# Reading a minibinder interface, one variant at a time

The target was a type IV pili methyl-accepting chemotaxis transducer N-terminal domain-containing protein, or possibly one domain of it. Its binding site was mostly helical, mixing acidic side chains with hydrophobic patches.

Target sequence: MRYTSFLASVFLTGAFLSAHGALHAQSLFEDTNERSIIQNTGVANRLTVAQVLLSLTQVMPAAACHLHNQVNTDDAIDFLGTSERQVDELLDVLLQGDIFWGVETPETRRKTIAEIEELRAAWTPVQQAARQLLDAPTDQEAAFILTRSGDELRERTYQLVTTLDAEYSSSAEILARDVMFIQLSGRLVTLNQQMALQACLLWSEGMDQTIAEDLKRTIQAYSGSLNALTNGLPQMSILPPQTPGIADKLEEIGKIWMRNEPLLRLVAADEEISEQQRFELYYNLIDEKVVLLDLLYIYQDHSKLAH

Starting 64-residue minibinder: MKLSQELKRGAFEAVRLANESPKGEALDRFEEGLEKVLEEHPDEGADPEVVEGLFHYAEVLFRG

Here is the predicted structure of the unmutated complex.
Amino acid sequence: MRYTSFLASVFLTGAFLSAHGALHAQSLFEDTNERSIIQNTGVANRLTVAQVLLSLTQVMPAAACHLHNQVNTDDAIDFLGTSERQVDELLDVLLQGDIFWGVETPETRRKTIAEIEELRAAWTPVQQAARQLLDAPTDQEAAFILTRSGDELRERTYQLVTTLDAEYSSSAEILARDVMFIQLSGRLVTLNQQMALQACLLWSEGMDQTIAEDLKRTIQAYSGSLNALTNGLPQMSILPPQTPGIADKLEEIGKIWMRNEPLLRLVAADEEISEQQRFELYYNLIDEKVVLLDLLYIYQDHSKLAH
Amino acid sequence: MKLSQELKRGAFEAVRLANESPKGEALDRFEEGLEKVLEEHPDEGADPEVVEGLFHYAEVLFRG
């Protein structure tokens, strides 16, 4: 049975919506064939890919830390493998476009191209360390390299995200508020894995008080951003959920966060949690990440609706 | 749409199978992993909404 087109096309690339919309769109063309269709070159998809790439810079060091501490090593190996596989793919998507990611055009701006290539160059030695760790999960030198280079990769990738946001935020294909929703939901994905990393670093020997304060700050940033999306924040021109689908997804995220936040606050207060709780926390943060990514993709798709 | 924890763990296993495979085979191994999960949970796998939910969850997980 060939599920490849079904999996890739129906659920995430909008193929499910395309199948239902194809009959409706054909009818609209027959009724209004003098009207032009708004061109979609995948601006929302490009900005979304950039946010996913940024989050992977935290997935990788979080996984490396969990392998080093022997906490939930099966999931850690899996998501180290995911980050190693995806970073080059997403850099290629941003540079060249990719039909499966919905990025319809190659990048043409010299500054942006240079930033993508500089990030790839910084990634290459980190990717080698990731492959070494996947081959030998107890390799402490490889785990150390990955853990230490996460901050530099995050900073370089954040710069690229900022450049892309500035480049594409004035496009006629996307509203400024929809860029903001992609940015905020993408930020939640990144902060989710940043908290996974920070919690794990506090379990490592030679615990640093600075990391505990960073984790407290990251928890607060996550809670604040989630609250702003869930309830709106008029002072920042953040609207409350625009559809029941967005509202329902945010409610689901909030319920998962009610499970995770208390454990993260214990870790931030330098209180021990059990080995089983450490295992479950990493798994539950990954489960939350899936729901957060789904929210990001919902905002991406909502941004493409004509209003 | 609520997936059981067992189906969610099955999605993780399908992603792992893909990650252990050569790049050109990864999507096929991912699909085989999901089919195996559904075979191991035949009552849940008989519900089309559960199947759709599992494939959606797993694809989001797979894309990172």

At the outset, binder helix 1 lay along target Asp75, Asp78, Phe79 and Tyr283. Helix 2 met target Tyr3 and Leu7, while helix 4 covered target Val290 and Leu293. All structures and effects on binding described here were computed, not measured.

## 1. E35I/F62A

Binder Glu35 rested against target Tyr3, and binder Phe62 leaned on target Arg85, adding a backbone hydrogen bond. Upon E35I/F62A, the complex was predicted to form about as readily, so the starting sequence remained the working design.

In a shifted pose, Ile35 met target Leu7, Ala62 only grazed target Gln86, and helix 1 lost some hydrogen bonds. The ring at position 62 may have been dispensable, unless the isoleucine compensated.

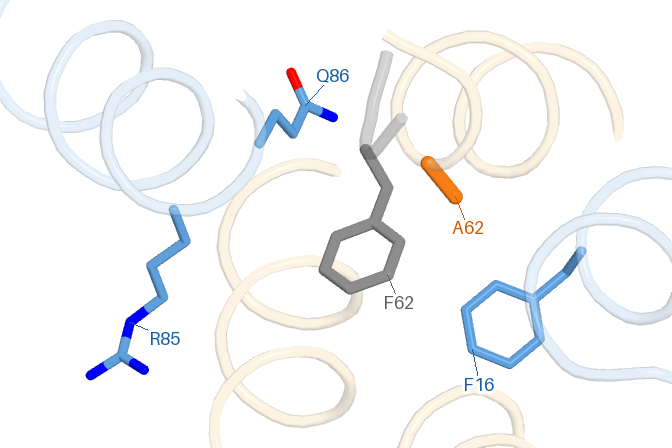
F62A beside target Phe16, Arg85 and Gln86, with the old side chain gray, the new one orange and target residues blue. These views use one predicted model apiece and draw its polar contacts as dashes; the text follows the consensus of the predictions, so the two can differ.

## 2. E59L

Glu59, on binder helix 4, had no lasting contact with the target. Compared with the working design, E59L produced looser predicted binding and was dropped. The variant could not be placed reliably, so its contacts offered no explanation.

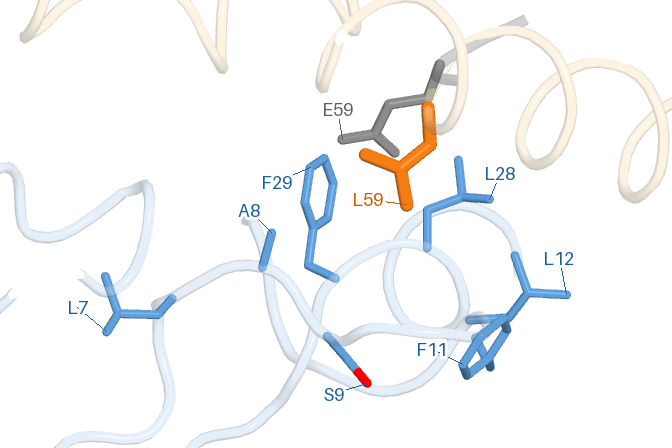
E59L with target residues including Leu7, Phe11 and Leu12.

## 3. E31M/E52H

Binder Glu31 lay against target Leu7, while binder Glu52 had no steady partner across the interface. For binding the target, E31M/E52H was predicted to be far inferior to the working design. No convincing pose emerged, and the pair was discarded without either mutation being singled out.

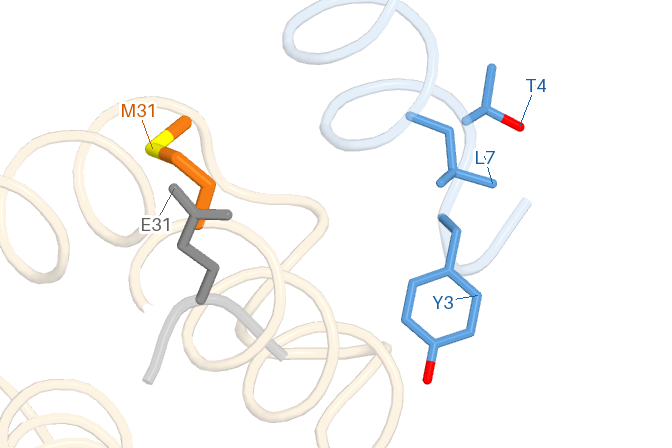
E31M with target Tyr3, Thr4 and Leu7.

## 4. E13R/V60I

Glu13 on binder helix 1 made no steady target contact, and Val60 on helix 4 sat on target Val290 and Leu293. The computed affinity conferred by E13R/V60I exceeded that of the working design, and both mutations were carried forward.

Ile60 kept valine's partners and also reached target Asp294, though binder Glu35 left target Tyr3. Arg13 found no steady partner. The larger isoleucine may have filled the patch better, or arginine may have suited the acidic surface from a distance.

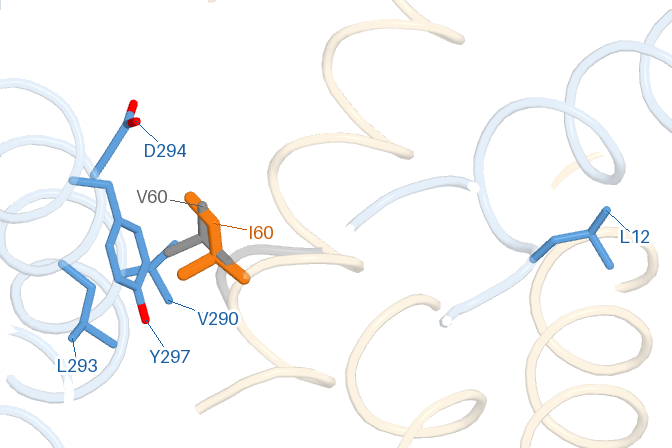
V60I with target residues including Val290, Leu293 and Asp294.

## 5. L27V/E59P

In the updated working design, binder Leu27 touched target Phe11, and binder Glu59 touched target Phe11 and Phe16. L27V/E59P seemed to diminish modelled affinity sharply and was set aside.

There was no dependable pose to inspect. Proline lacks the backbone hydrogen a helix needs and may have distorted helix 4. Since leucine also fared worse at position 59, losing glutamate itself could have mattered, as could shortening Leu27.

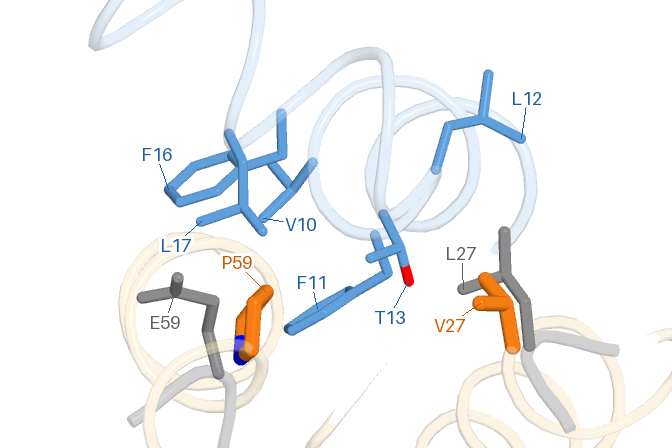
L27V/E59P laid onto the earlier design's pose, with target residues including Phe11 and Phe16.

## 6. A46D

Ala46, on binder helix 3, had no regular contact with the target. A46D was predicted to strongly disfavor complex formation, so alanine stayed. With no trustworthy pose, contacts could not account for this. Aspartate is charged and a poor helix former, so it perhaps unsettled the binder's own fold.

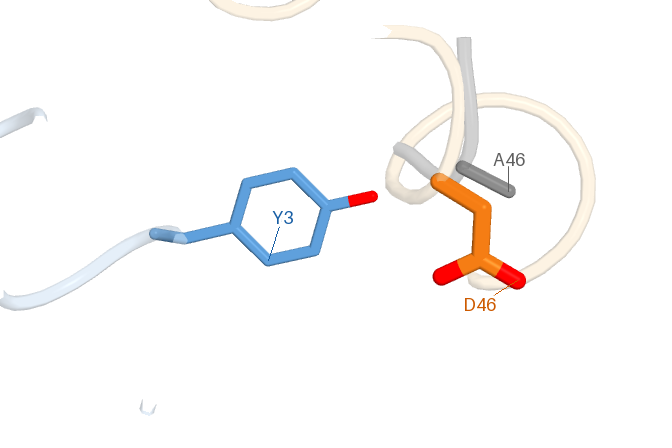
A46D laid onto the earlier design's pose, with target Tyr3.

## 7. R9K/F12R

On binder helix 1, Arg9 formed a salt bridge with target Asp75 and touched Tyr283, while Phe12 pressed on target Asp75 and Ile286. Upon R9K/F12R, the complex was expected to form more readily, and this became the working design.

The pose shifted, with Lys9 pairing with target Asp74 and Asp75. Arg12 formed salt bridges with target Asp75 and Asp287, lay against Phe79, Tyr283 and Ile286, and hydrogen-bonded to the Tyr283 backbone. Arginine plausibly suited this mixed patch by offering both a greasy stem and a positive tip, although its effect was not separated from lysine's.

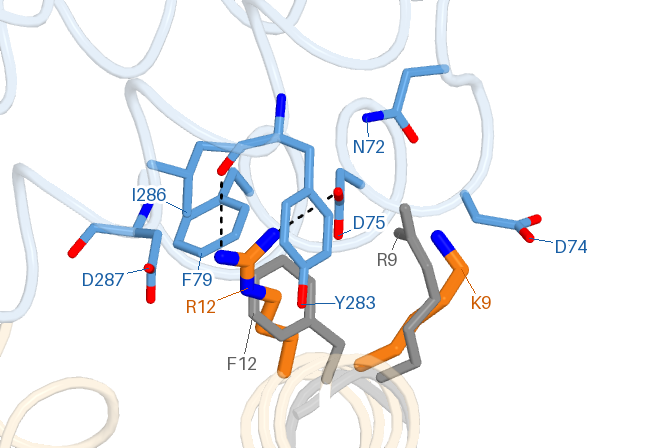
R9K/F12R with target residues including Asp74, Asp75, Phe79, Tyr283 and Asp287.

## 8. N19Y

Asn19, farther along binder helix 1, held only a backbone hydrogen bond to target Arg85. Compared with the working design, N19Y produced tighter predicted binding and was kept.

Tyr19 retained that bond and spread across target Thr82, Arg85, Gln86 and Glu89, its broad ring probably covering surface that asparagine could not. As the pose adjusted, binder Lys23 gained a salt bridge to target Glu89, while binder Lys9 lost its bridge to target Asp75.

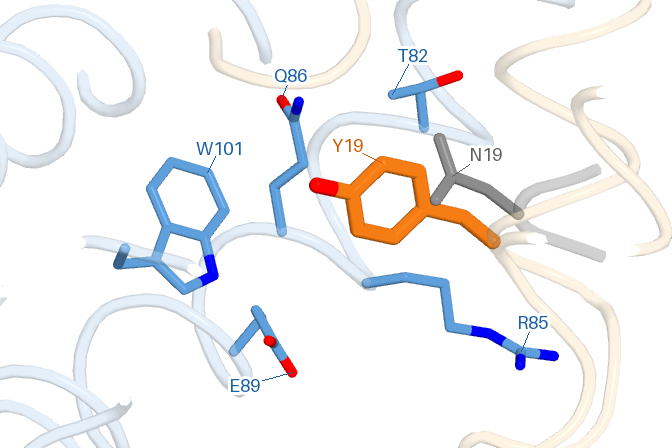
N19Y with target Thr82, Arg85, Gln86, Glu89 and Trp101.

## 9. R12Y/R63Y

Binder Arg12 paired with target Asp75 and touched Phe79. Binder Arg63 lay on target Trp101 and Tyr297, with a backbone hydrogen bond to the latter. In predicted binding, R12Y/R63Y made the binder far inferior to the working design, and both arginines stayed.

The variant adopted a different pose, with Tyr12 at target Glu252, Val291 and Asp294, and Tyr63 at target Asp78, Phe79 and Thr82. Removing positive charge, including the bridge to Asp75, may have unanchored the earlier arrangement.

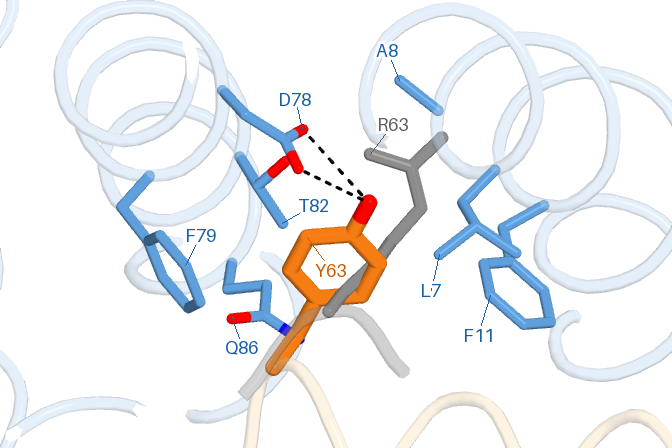
R63Y with the old binder laid onto the new pose, showing target residues including Asp78, Phe79 and Thr82.

## 10. V15H/H56Y

Binder Val15 just brushed target Thr82, and binder His56 hydrogen-bonded to target Asp294. The modelled affinity conferred by V15H/H56Y trailed that of the working design by a wide margin, and neither mutation was retained.

No clear pose was found. Tyrosine may have been too long to preserve the hydrogen bond, or a polar histidine may have fitted poorly in valine's place.

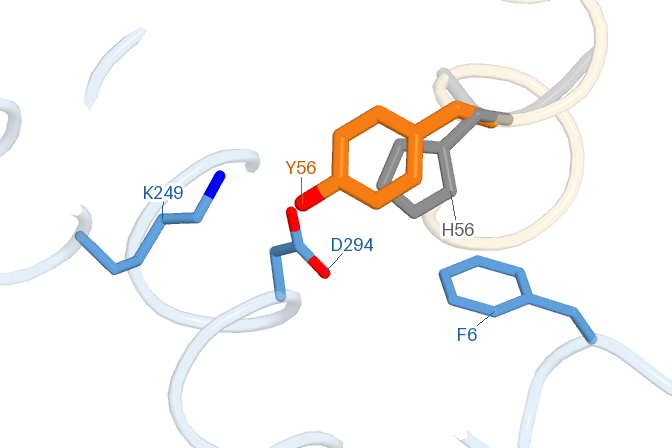
H56Y laid onto the earlier design's pose, with target Phe6, Lys249 and Asp294.

## 11. R16M/Y19R

Binder Arg16 formed a salt bridge with target Asp78 and touched Gly81, while binder Tyr19 covered the patch around target Arg85. R16M/Y19R appeared to reduce computed affinity greatly and was dropped.

In a shifted pose, Met16 still touched target Asp78 but could not pair with its charge, and Arg19 merely skimmed target Arg85 and Gln86. Binder Lys9 and Arg13 also lost their bridges, to target Asp74 and Asp78 respectively. Both lost charge pairing and the missing ring could have contributed.

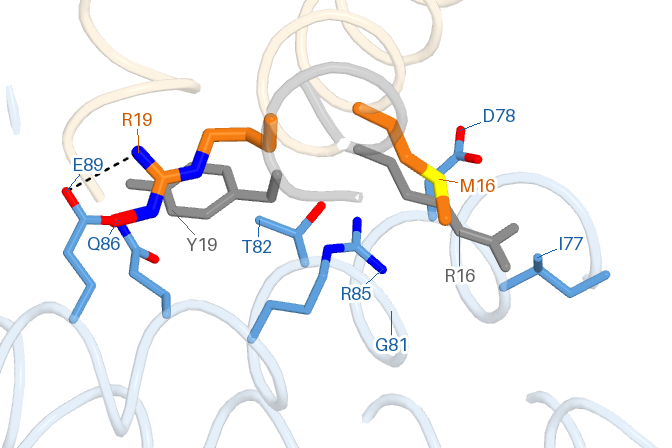
R16M/Y19R with target residues including Asp78, Gly81, Arg85 and Gln86.

## 12. A26R

Ala26, on binder helix 2, had no stable target contact. A26R was predicted to favor complex formation and joined the working design.

The pose shifted, and Arg26 formed a salt bridge with target Glu89, already the partner of binder Lys23. The long, positive side chain probably helped by engaging an acid beyond alanine's reach.

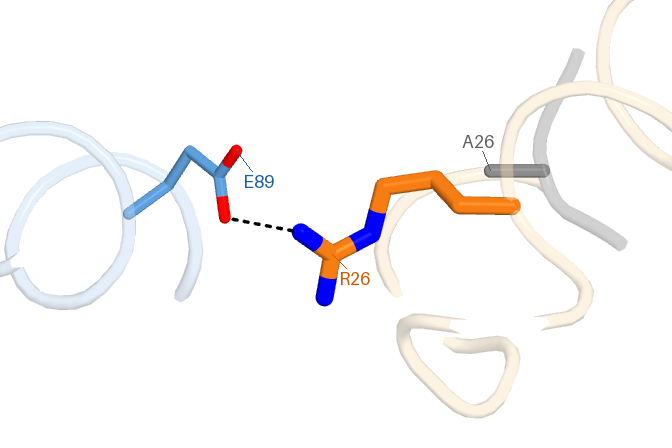
A26R with target Glu89.

## 13. Y19E/F55D

Binder Tyr19 lay over target Thr82, Arg85 and Gln86, and binder Phe55 met target Phe6. Upon Y19E/F55D, the complex was predicted to form far less readily, leaving the working design unchanged.

Glu19 kept contact with target Arg85 but sat near the likewise negative Glu89, which lost its bridge to binder Lys23 in the shifted pose. Asp55 had no steady partner. Charge repulsion and lost aromatic packing were both plausible costs.

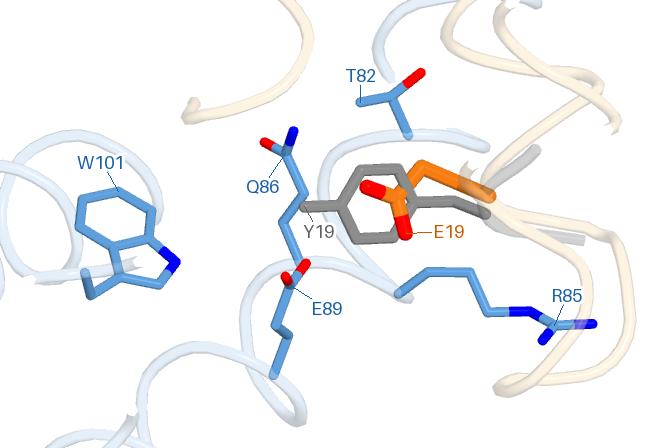
Y19E with target residues including Arg85, Gln86 and Glu89.

## 14. R13K/F62W

Binder Arg13 paired with target Asp78, while binder Phe62 touched target Phe100 and made a backbone hydrogen bond to Gln86. R13K/F62W produced roughly equivalent predicted binding, so the working design stood.

With a shift in pose, Lys13 made a backbone hydrogen bond to target Asp78, Trp62 kept only the bond to target Gln86, and binder Lys23 gained a bridge to target Asp92. As with alanine earlier, side-chain identity at position 62 seemed to matter little, though neither swap was tested alone.

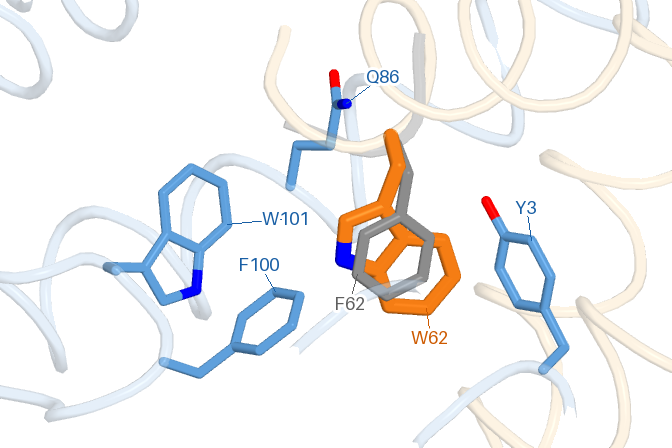
F62W with target Tyr3, Gln86, Phe100 and Trp101.

## What this target wants from a binder

The best design was variant 12, carrying R9K/F12R/E13R/N19Y/A26R/V60I. Its predicted binding ranked far above the start, with a confidently modelled interface.

Final sequence: MKLSQELKKGARRAVRLAYESPKGERLDRFEEGLEKVLEEHPDEGADPEVVEGLFHYAEILFRG

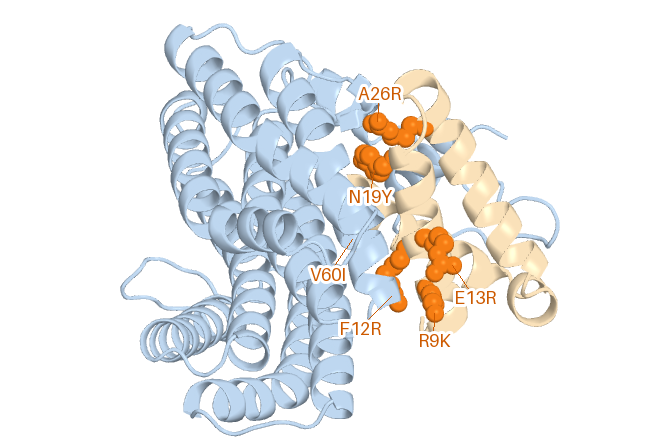
The final complex, with the target pale blue, the binder pale orange and side chains that differ from the start as orange spheres.

The predictions favored long, positive side chains facing the target's acids. Binder Lys8, Lys9, Arg12 and Arg13 paired with target Asp287, Asp74, Asp75 and Asp78 respectively. Binder Arg16 also lay on target Asp78, while binder Lys23 and Arg26 shared target Glu89.

They also favored an aromatic ring at binder position 19, over target Thr82, Arg85 and Gln86. On helix 4, the preferred design placed hydrophobic Tyr57, Ile60 and Leu61 around target Val290, Phe55 against target Phe6, and a hydrogen-bonding His56 at target Asp294. Binder position 62 looked tolerant.

The predictions disfavored aspartate at binder position 46 and leucine at 59, so residues without steady target contacts were not automatically free to change. Paired mutations, where blame was less certain, argued against proline within helix 4, a charged residue at position 19, and stripping arginines or the Phe55 ring from the binding face.